The target is a bacterial toxin of the RelE/ParE family, part of a type II toxin-antitoxin system. The site of interest spans a strand near its N-terminus, the flanking loops and the neighboring helices.

Target sequence: MSEGPPSPSYEIRVERAAAKALAKRVRQEDAERIRRAIDDLAAEPRPPQSIELRGREGRRLRVGDYRVIYEVDDDELIVTVLGVGHRRDVYR

Starting nanobody (VHH) sequence: QVQLVESGGGVVQPGRSLRLSCAASGFTFDLSGMGWYRQAPGKQRELVASINDIFDDTNYADSVKGRFTISRDNSKNTMYLQMNSLKPEDTAVYYCAKLRGLSVPSDPAYWGQGTQVTVSS

Structure prediction before any mutation:
């Protein structure tokens, strides 16, 4: 008997504002970890390090001292990265 | 619709150069991970080079390091592969790809139609 269907794989998209924030808020030494954490959302868009945002749409992914703000579209299989910042700055 | 159209392939002698182009449309080009792949006859498709400007990240297969250079011109939504010092073992169909994630090892989500490069004496 075959296994069930494979888990869906999402496409990662980054909004321009988030790309600018990545350039300004992520230190070079943390960049690979942040990039890897974002890419891992393609296979699992709701990992344990991610929670729903309070009072608004979207999710927040914890990566060390950084937070990645993103949305998941399960119909289109798209993860959209909306922002990134240090934990104290992510609420702006 | 995502569209990727390769050009610049041809037949060249060993030691010569070619520049491949990939014209892209239907997505935010400068914010996407992109790559060049190739498939030689009887072989599996393999990564040649990848690029992501968000993290200033480029990757090359060991077999092409020092000879090939991936680049992009965001004003033209075009990715390039400059192939110098071509060898017969570089003979393959070359494909442009948009990655599902931002960098390798993320797999491609979209492929171009391919352009043939033949290196022979």
């Amino acid at each position: 008997m075959s296994e069930g269907p494979p888990s869906p794989s999402y496409e990662i998209r980054v909004e321009r504002a988030a790309a600018k924030a990545l350039a300004k808020r992520v230190r070079q030494e943390d960049a690979e970890r942040i990039r890897r954490a974002i890419d891992d959302l393609a296979a699992e868009p709701r990992p344990p390090q991610s929670i729903e945002l309070r009072g608004r749409e979207g999710r927040r992914l914890r990566v060390g001292d950084y937070r990645v703000i993103y949305e998941v579209d399960d119909d289109e299989l798209i993860v959209t990265v909306l922002g990134v910042g240090h934990r104290r700055d992510v609420y702006r | 619709q995502v569209q990727l159209v390769e050009s610049g392939g041809g037949v060249v002698q060993p030691g010569r150069s070619l520049r491949l182009s990939c014209a892209a449309s239907g997505f935010t080009f400068d914010l996407s991970g992109m790559g060049w792949y190739r498939q030689a006859p009887g072989k599996q498709r393999e990564l040649v080079a990848s690029i992501n400007d968000i993290f200033d990240d480029t990757n090359y297969a060991d077999s092409v390091k020092g000879r090939f250079t991936i680049s992009r011109d965001n004003s033209k939504n075009t990715m390039y592969l400059q192939m110098n010092s071509l060898k017969p073992e570089d003979t393959a169909v070359y494909y442009c790809a948009k990655l599902r994630g931002l960098s390798v090892p993320s797999d491609p989500a979209y492929w171009g139609q391919g352009t043939q490069v033949t290196v022979s004496s």

On the target, the strand runs from E11 to V14, bordered by S9, Y10 and E15, while the helices supply R16, A19, L22, A31, R35, I38 and D39. Numbering is sequential along each chain and follows no antibody scheme. All structures and outcomes here are computed, with nothing measured in a lab. Each step mutates the reference, meaning the best nanobody so far, and is judged against it.

## Step 1: L31→A/F55→D/L102→H/S103→Y

The binder's L31 rests on target R16, and F55 on target L22, A31 and R35. In CDR3, L102 lies against target I12, V14, R35 and D39, S103 touches R35, and both hydrogen bond to D39 through their backbones. What happens when all four change?

The variant is expected to be a much weaker binder, and it cannot be placed reliably on the target. Loss of hydrophobic packing is a plausible cause, though no single mutation can be blamed.

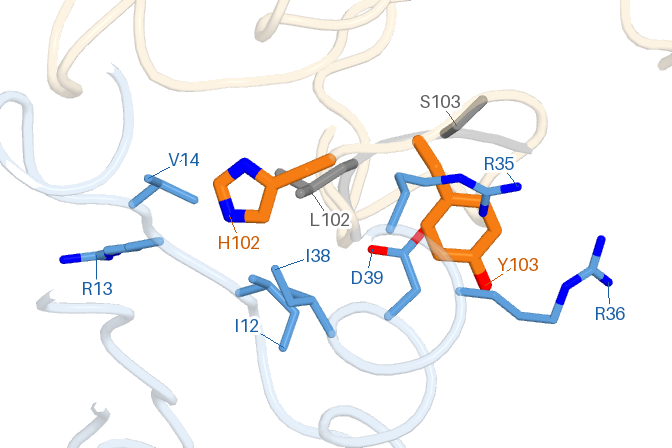
L102→H/S103→Y is overlaid on the reference pose near target I12, V14, R35 and D39, with old side chains gray, new ones orange and target residues blue. The close-ups each come from a single predicted structure, whose polar contacts are dashed; a bond that most other predictions lack is treated as absent in the text.

## Step 2: G101→A

G101 in CDR3 only grazes target I12 and D39. Does adding a methyl group matter?

It brings a large predicted loss, with no trustworthy pose. In this sequence the loop may depend on glycine's flexibility or small size, but the contacts cannot settle that.

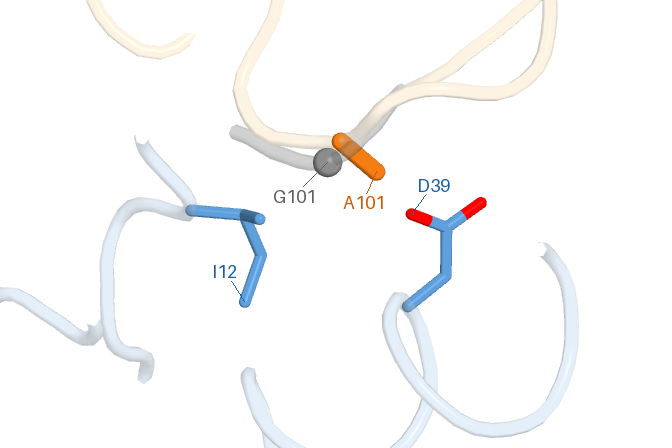
G101→A is shown beside target I12 and D39.

## Step 3: T58→I

T58 in CDR2 has no lasting contact with the target. What does a more hydrophobic side chain do here?

Predicted binding is about the same, so the reference stays. I58 also makes no lasting contact. Elsewhere, binder D57 gains a salt bridge to target R35, S103 gains a hydrogen bond to target D39, and K98 nears the like-charged target R13, while binder I54 and F55 lose some packing. These shifts may cancel or simply matter little.

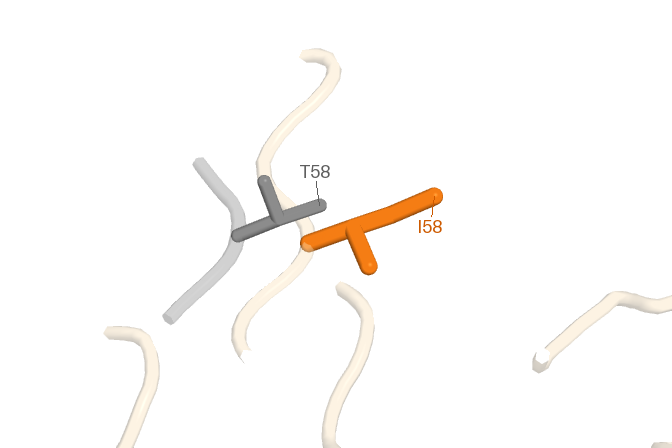
T58→I is shown with no target residue close enough to draw.

## Step 4: D30→Y

D30 in CDR1 forms a salt bridge with target R16. How does tyrosine compare?

It is expected to hurt badly. Y30 hydrogen bonds to R16 and lies against it, but the charge pair is gone, as is some packing by binder I54, L102 and S103. The arginine probably favors a negative partner over a neutral ring.

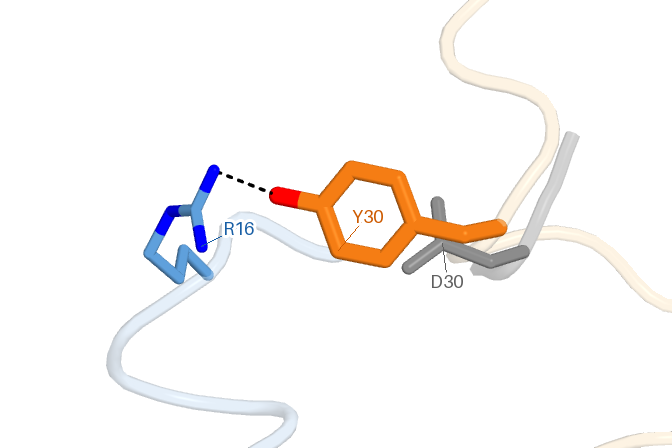
D30→Y is shown with target R16.

## Step 5: D30→G/R100→L/G101→E/L102→I

The binder's D30 pairs with target R16, while R100 lies along target S9, Y10 and E11 and bonds backbone to backbone with I12. Binder G101 and L102 sit by target I12 and D39. What follows from replacing them together?

A large loss is predicted, and no dependable pose emerges. Removing the salt bridge while remodeling the CDR3 segment that meets the strand probably costs too much, although the effects cannot be separated.

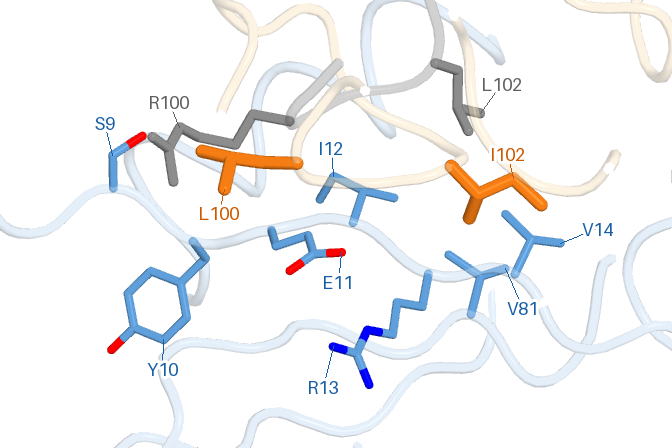
R100→L/L102→I is overlaid on the reference pose beside target S9 through V14.

## Step 6: G33→A

G33 in CDR1 makes no persistent contact with the target. What does alanine do in its place?

The variant is expected to be a stronger binder and becomes the reference, so A33 is carried forward. A33 makes no persistent contact either. The shifts elsewhere, including the salt bridge from binder D57 to target R35, match those of the neutral step 3, so they do not explain the gain. Alanine may instead steady the binder's own backbone.

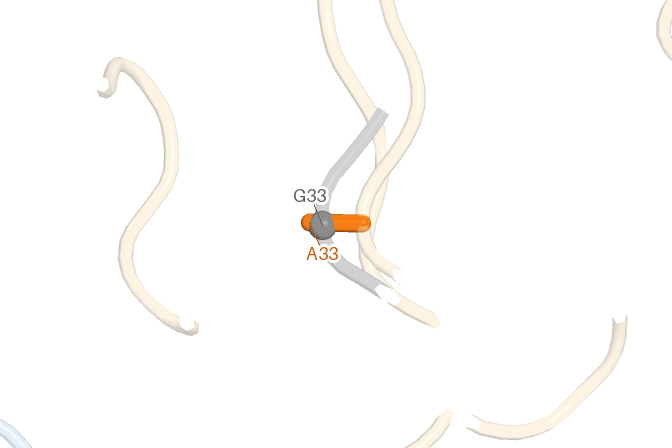
G33→A is shown with no target residue near enough to appear.

## Step 7: G101→A

With A33 in place, the binder's G101 still just brushes target I12 and D39. How does alanine fare in this background?

Again there is a large predicted loss. This time A101 is modeled against target D39, a contact that does not account for the result. The loop, with its present neighbors, may accommodate the methyl group poorly.

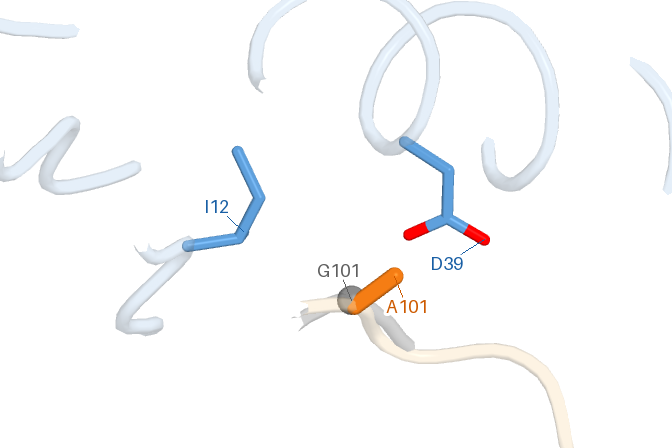
G101→A is shown next to target I12 and D39.

## Step 8: T28→Y/D30→W/L102→N/S103→E

The binder's T28 skims target R16, the salt bridge partner of D30. L102 nestles among target I12, V14, R35 and I38, and S103 hydrogen bonds to target D39. What comes of aromatics in CDR1 and new polar groups in CDR3?

The combination is expected to hurt greatly and yields no reliable pose. Possible causes include the missing salt bridge, a polar asparagine on a hydrophobic patch, and a glutamate beside the target's acidic D39.

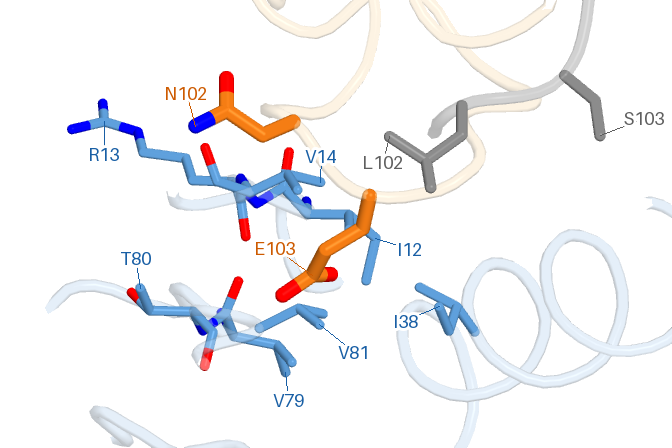
L102→N/S103→E is overlaid on the reference pose near target I12, R13, V14 and I38.

## Step 9: S103→F

The binder's S103 hydrogen bonds to target D39 through both backbone and side chain. What if it becomes phenylalanine?

A much weaker binder is expected. F103 keeps the backbone bond and leans on target R35 and D39, but it has no hydroxyl, and binder R100 loses its packing on target Y10. The bulky ring may disturb how CDR3 sits.

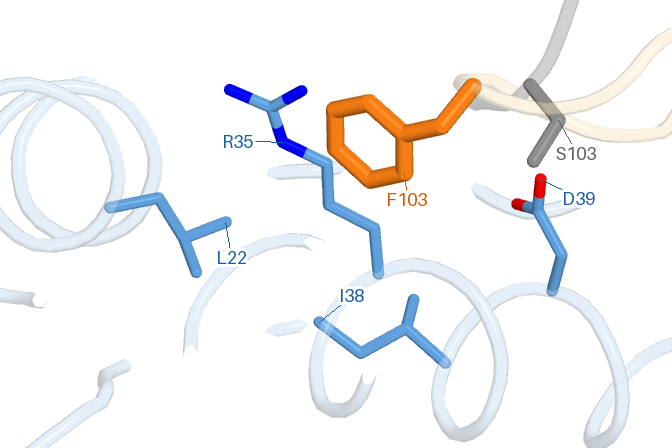
S103→F is shown with target L22, R35, I38 and D39.

## Step 10: Y110→I

Y110 in CDR3 rests on target E11 and hydrogen bonds to it. What is the effect of isoleucine?

The predicted loss is large. I110 has no sustained contact with the target, presumably because it lacks both the reach and the hydroxyl that let tyrosine meet the carboxylate.

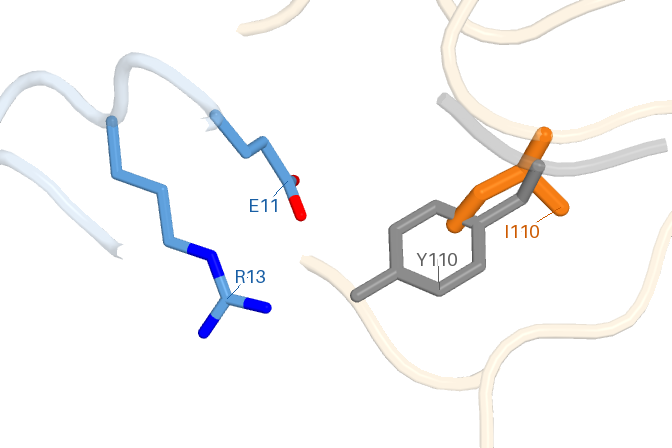
Y110→I is shown with target E11 and R13.

## Step 11: T28→K/D30→F/R100→L/S103→K

The binder's T28 and D30 face target R16, R100 stretches across target S9, Y10, E11 and A42, and S103 bonds to target D39. How does this redistribution of charge play out?

It is expected to hurt severely, and the binder's placement becomes uncertain. Target R16 loses an acidic partner and may face a lysine, while leucine cannot match arginine's reach. Any of these could contribute.

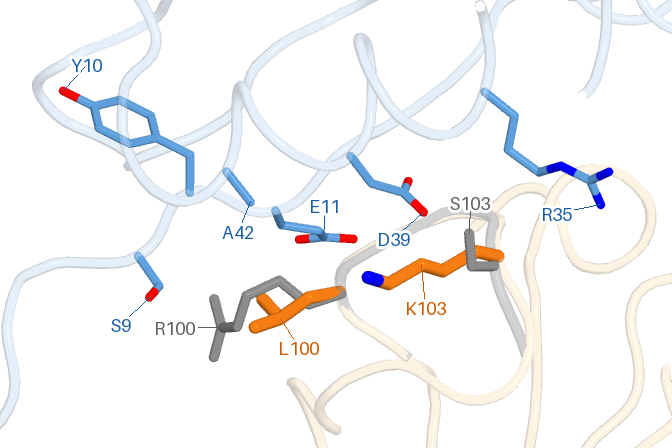
R100→L/S103→K is overlaid on the reference pose near target S9, Y10, E11, R35 and D39.

## Step 12: L102→R

The binder's L102 sits among target I12, V14, R35 and I38, with its backbone bonded to D39. What does arginine do so near that acid?

This variant is expected to be a far weaker binder, with no credible pose. The likely reason is that the patch is mostly hydrophobic and bordered by the positive target R35, a poor home for a long cation.

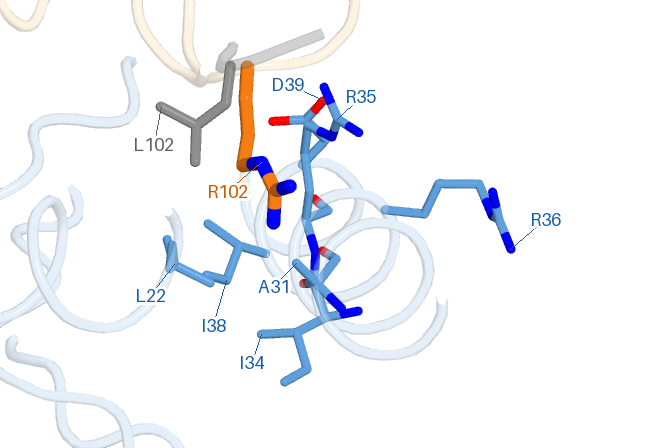
L102→R is overlaid on the reference pose near target L22, R35, I38 and D39.

## Step 13: T28→S

T28 in CDR1 makes only glancing contact with target R16. Does removing its methyl group matter?

No real change is predicted, and the reference keeps T28. S28 loses that faint contact, which suggests it contributes little.

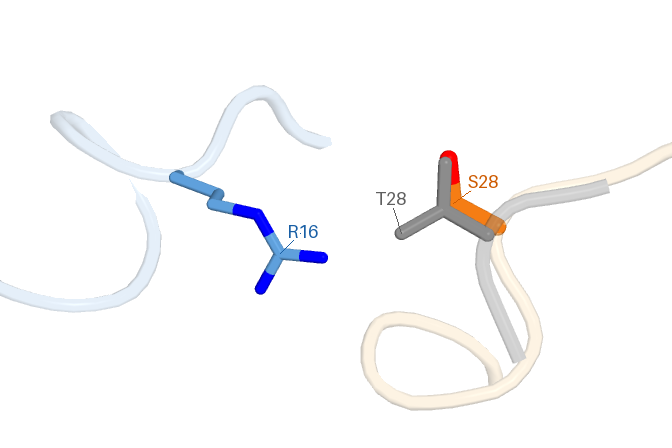
T28→S is shown with target R16.

## Step 14: L31→D/I54→Y/L102→F/S103→E

The binder's L31 touches target R16, I54 touches target A19, L102 covers the patch around target V14 and I38, and S103 bonds to target D39. What do added acids and rings bring?

They bring a large predicted loss and no settled pose. The rings may fit poorly where aliphatic side chains sat, and E103 may repel target D39, but this step isolates neither effect.

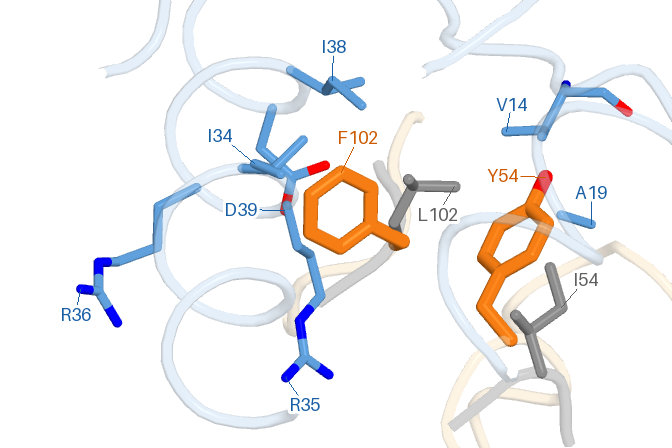
I54→Y/L102→F is overlaid on the reference pose near target V14, A19, R35 and I38.

## Step 15: L31→W

L31 in CDR1 lies against target R16. How does the interface respond to tryptophan?

The mutation is expected to hurt considerably. The pose shifts, with W31 reaching target V14, A19, L22 and R35. Binder T28 gains a hydrogen bond to the backbone of target V14, and D53 a salt bridge to target R35. However, D30 parts from target R16, I54 from target A19, and F55 from target L22. Tryptophan appears to win its contacts by displacing more useful ones.

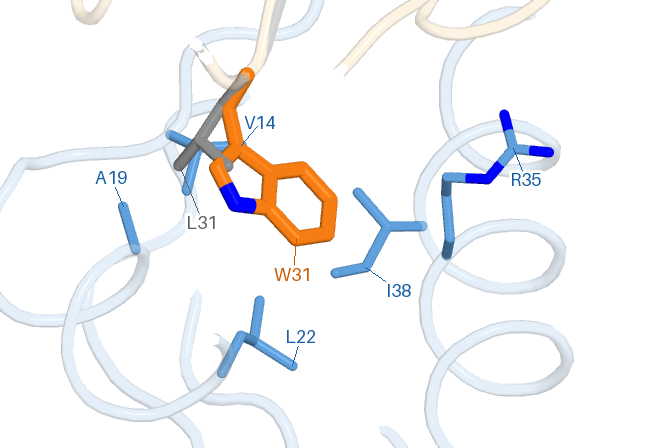
L31→W is shown near target V14, A19, L22 and R35, with the old binder overlaid on the new pose.

## Step 16: D30→Q

The binder's D30 is salt-bridged to target R16. How does a polar amide compare?

Much weaker binding is predicted, and Q30 hardly meets R16. Together with step 4, this suggests that the position needs negative charge, beyond an ability to hydrogen bond.

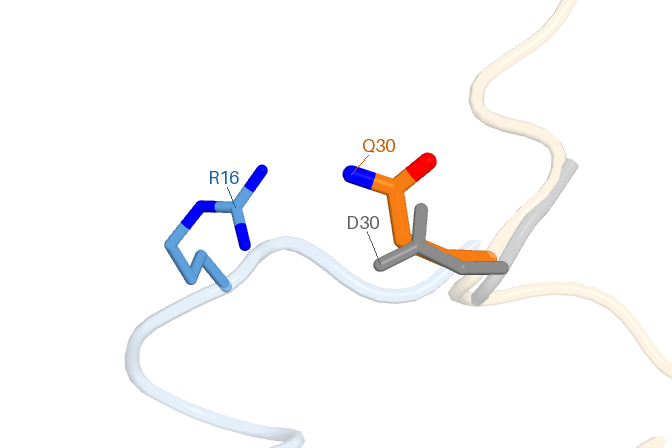
D30→Q is shown with target R16.

## Step 17: T28→D/T58→I/G101→A/P105→L

The binder's T28 lightly touches target R16, and G101 grazes target I12 and D39. Neither T58 nor P105 keeps contact with the target. What do these mutations do together?

They give a large predicted gain, and all four enter the reference. A101 now sits against target I12 and D39, D28 only skims target R16, and I58 and L105 make no lasting contact. Binder F55 regains target A31, and Y110 adds a hydrogen bond to target R13. The binder's D57 salt bridge goes, as do the bonds from R100 to the target S9 backbone and from the S103 side chain to target D39.

Since G101→A alone is twice predicted to hurt, context evidently matters. Replacing P105 may let CDR3 accommodate the alanine, and D28 may add attraction to target R16, but no mutation can be credited individually.

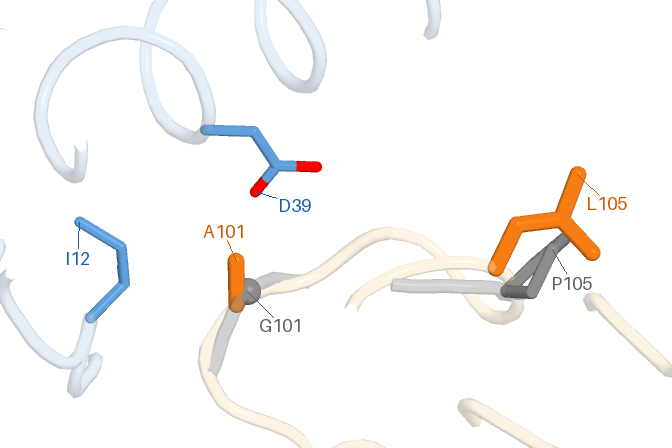
G101→A/P105→L is shown with target I12 and D39.

## The resulting design

The best design overall comes from step 17 and carries T28→D/G33→A/T58→I/G101→A/P105→L. It is expected to be a much stronger binder than the starting nanobody, and its interface is modeled with confidence.

Final sequence: QVQLVESGGGVVQPGRSLRLSCAASGFDFDLSAMGWYRQAPGKQRELVASINDIFDDINYADSVKGRFTISRDNSKNTMYLQMNSLKPEDTAVYYCAKLRALSVLSDPAYWGQGTQVTVSS

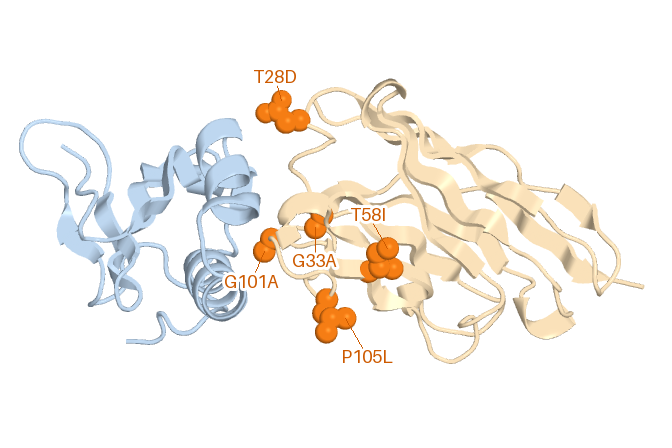
The whole final complex is shown with the target pale blue, the binder pale orange and the side chains that differ from the start as orange spheres.

The predictions favor a CDR3 that links the target's strand to the helix bearing D39. That means leucine at binder position 102 for the hydrophobic patch of target I12, V14 and I38, a small serine at 103 with its backbone bonded to target D39, and tyrosine at 110 to reach target E11 and R13. In CDR1, they favor an acid at 30 facing target R16, with a moderately sized leucine at 31.

Binder R100 along target S9 to I12, K98 opposite target E11, and the hydrophobic I54 and F55 on the target's helices complete the modeled interface, though none is tested alone. Alanine is favored at binder position 33, but at 101 only alongside the other mutations of step 17. The predictions argue against neutralizing the binder's D30, putting large rings at 31 or 103, placing a positive charge at 102, or trading Y110 for a shorter nonpolar side chain.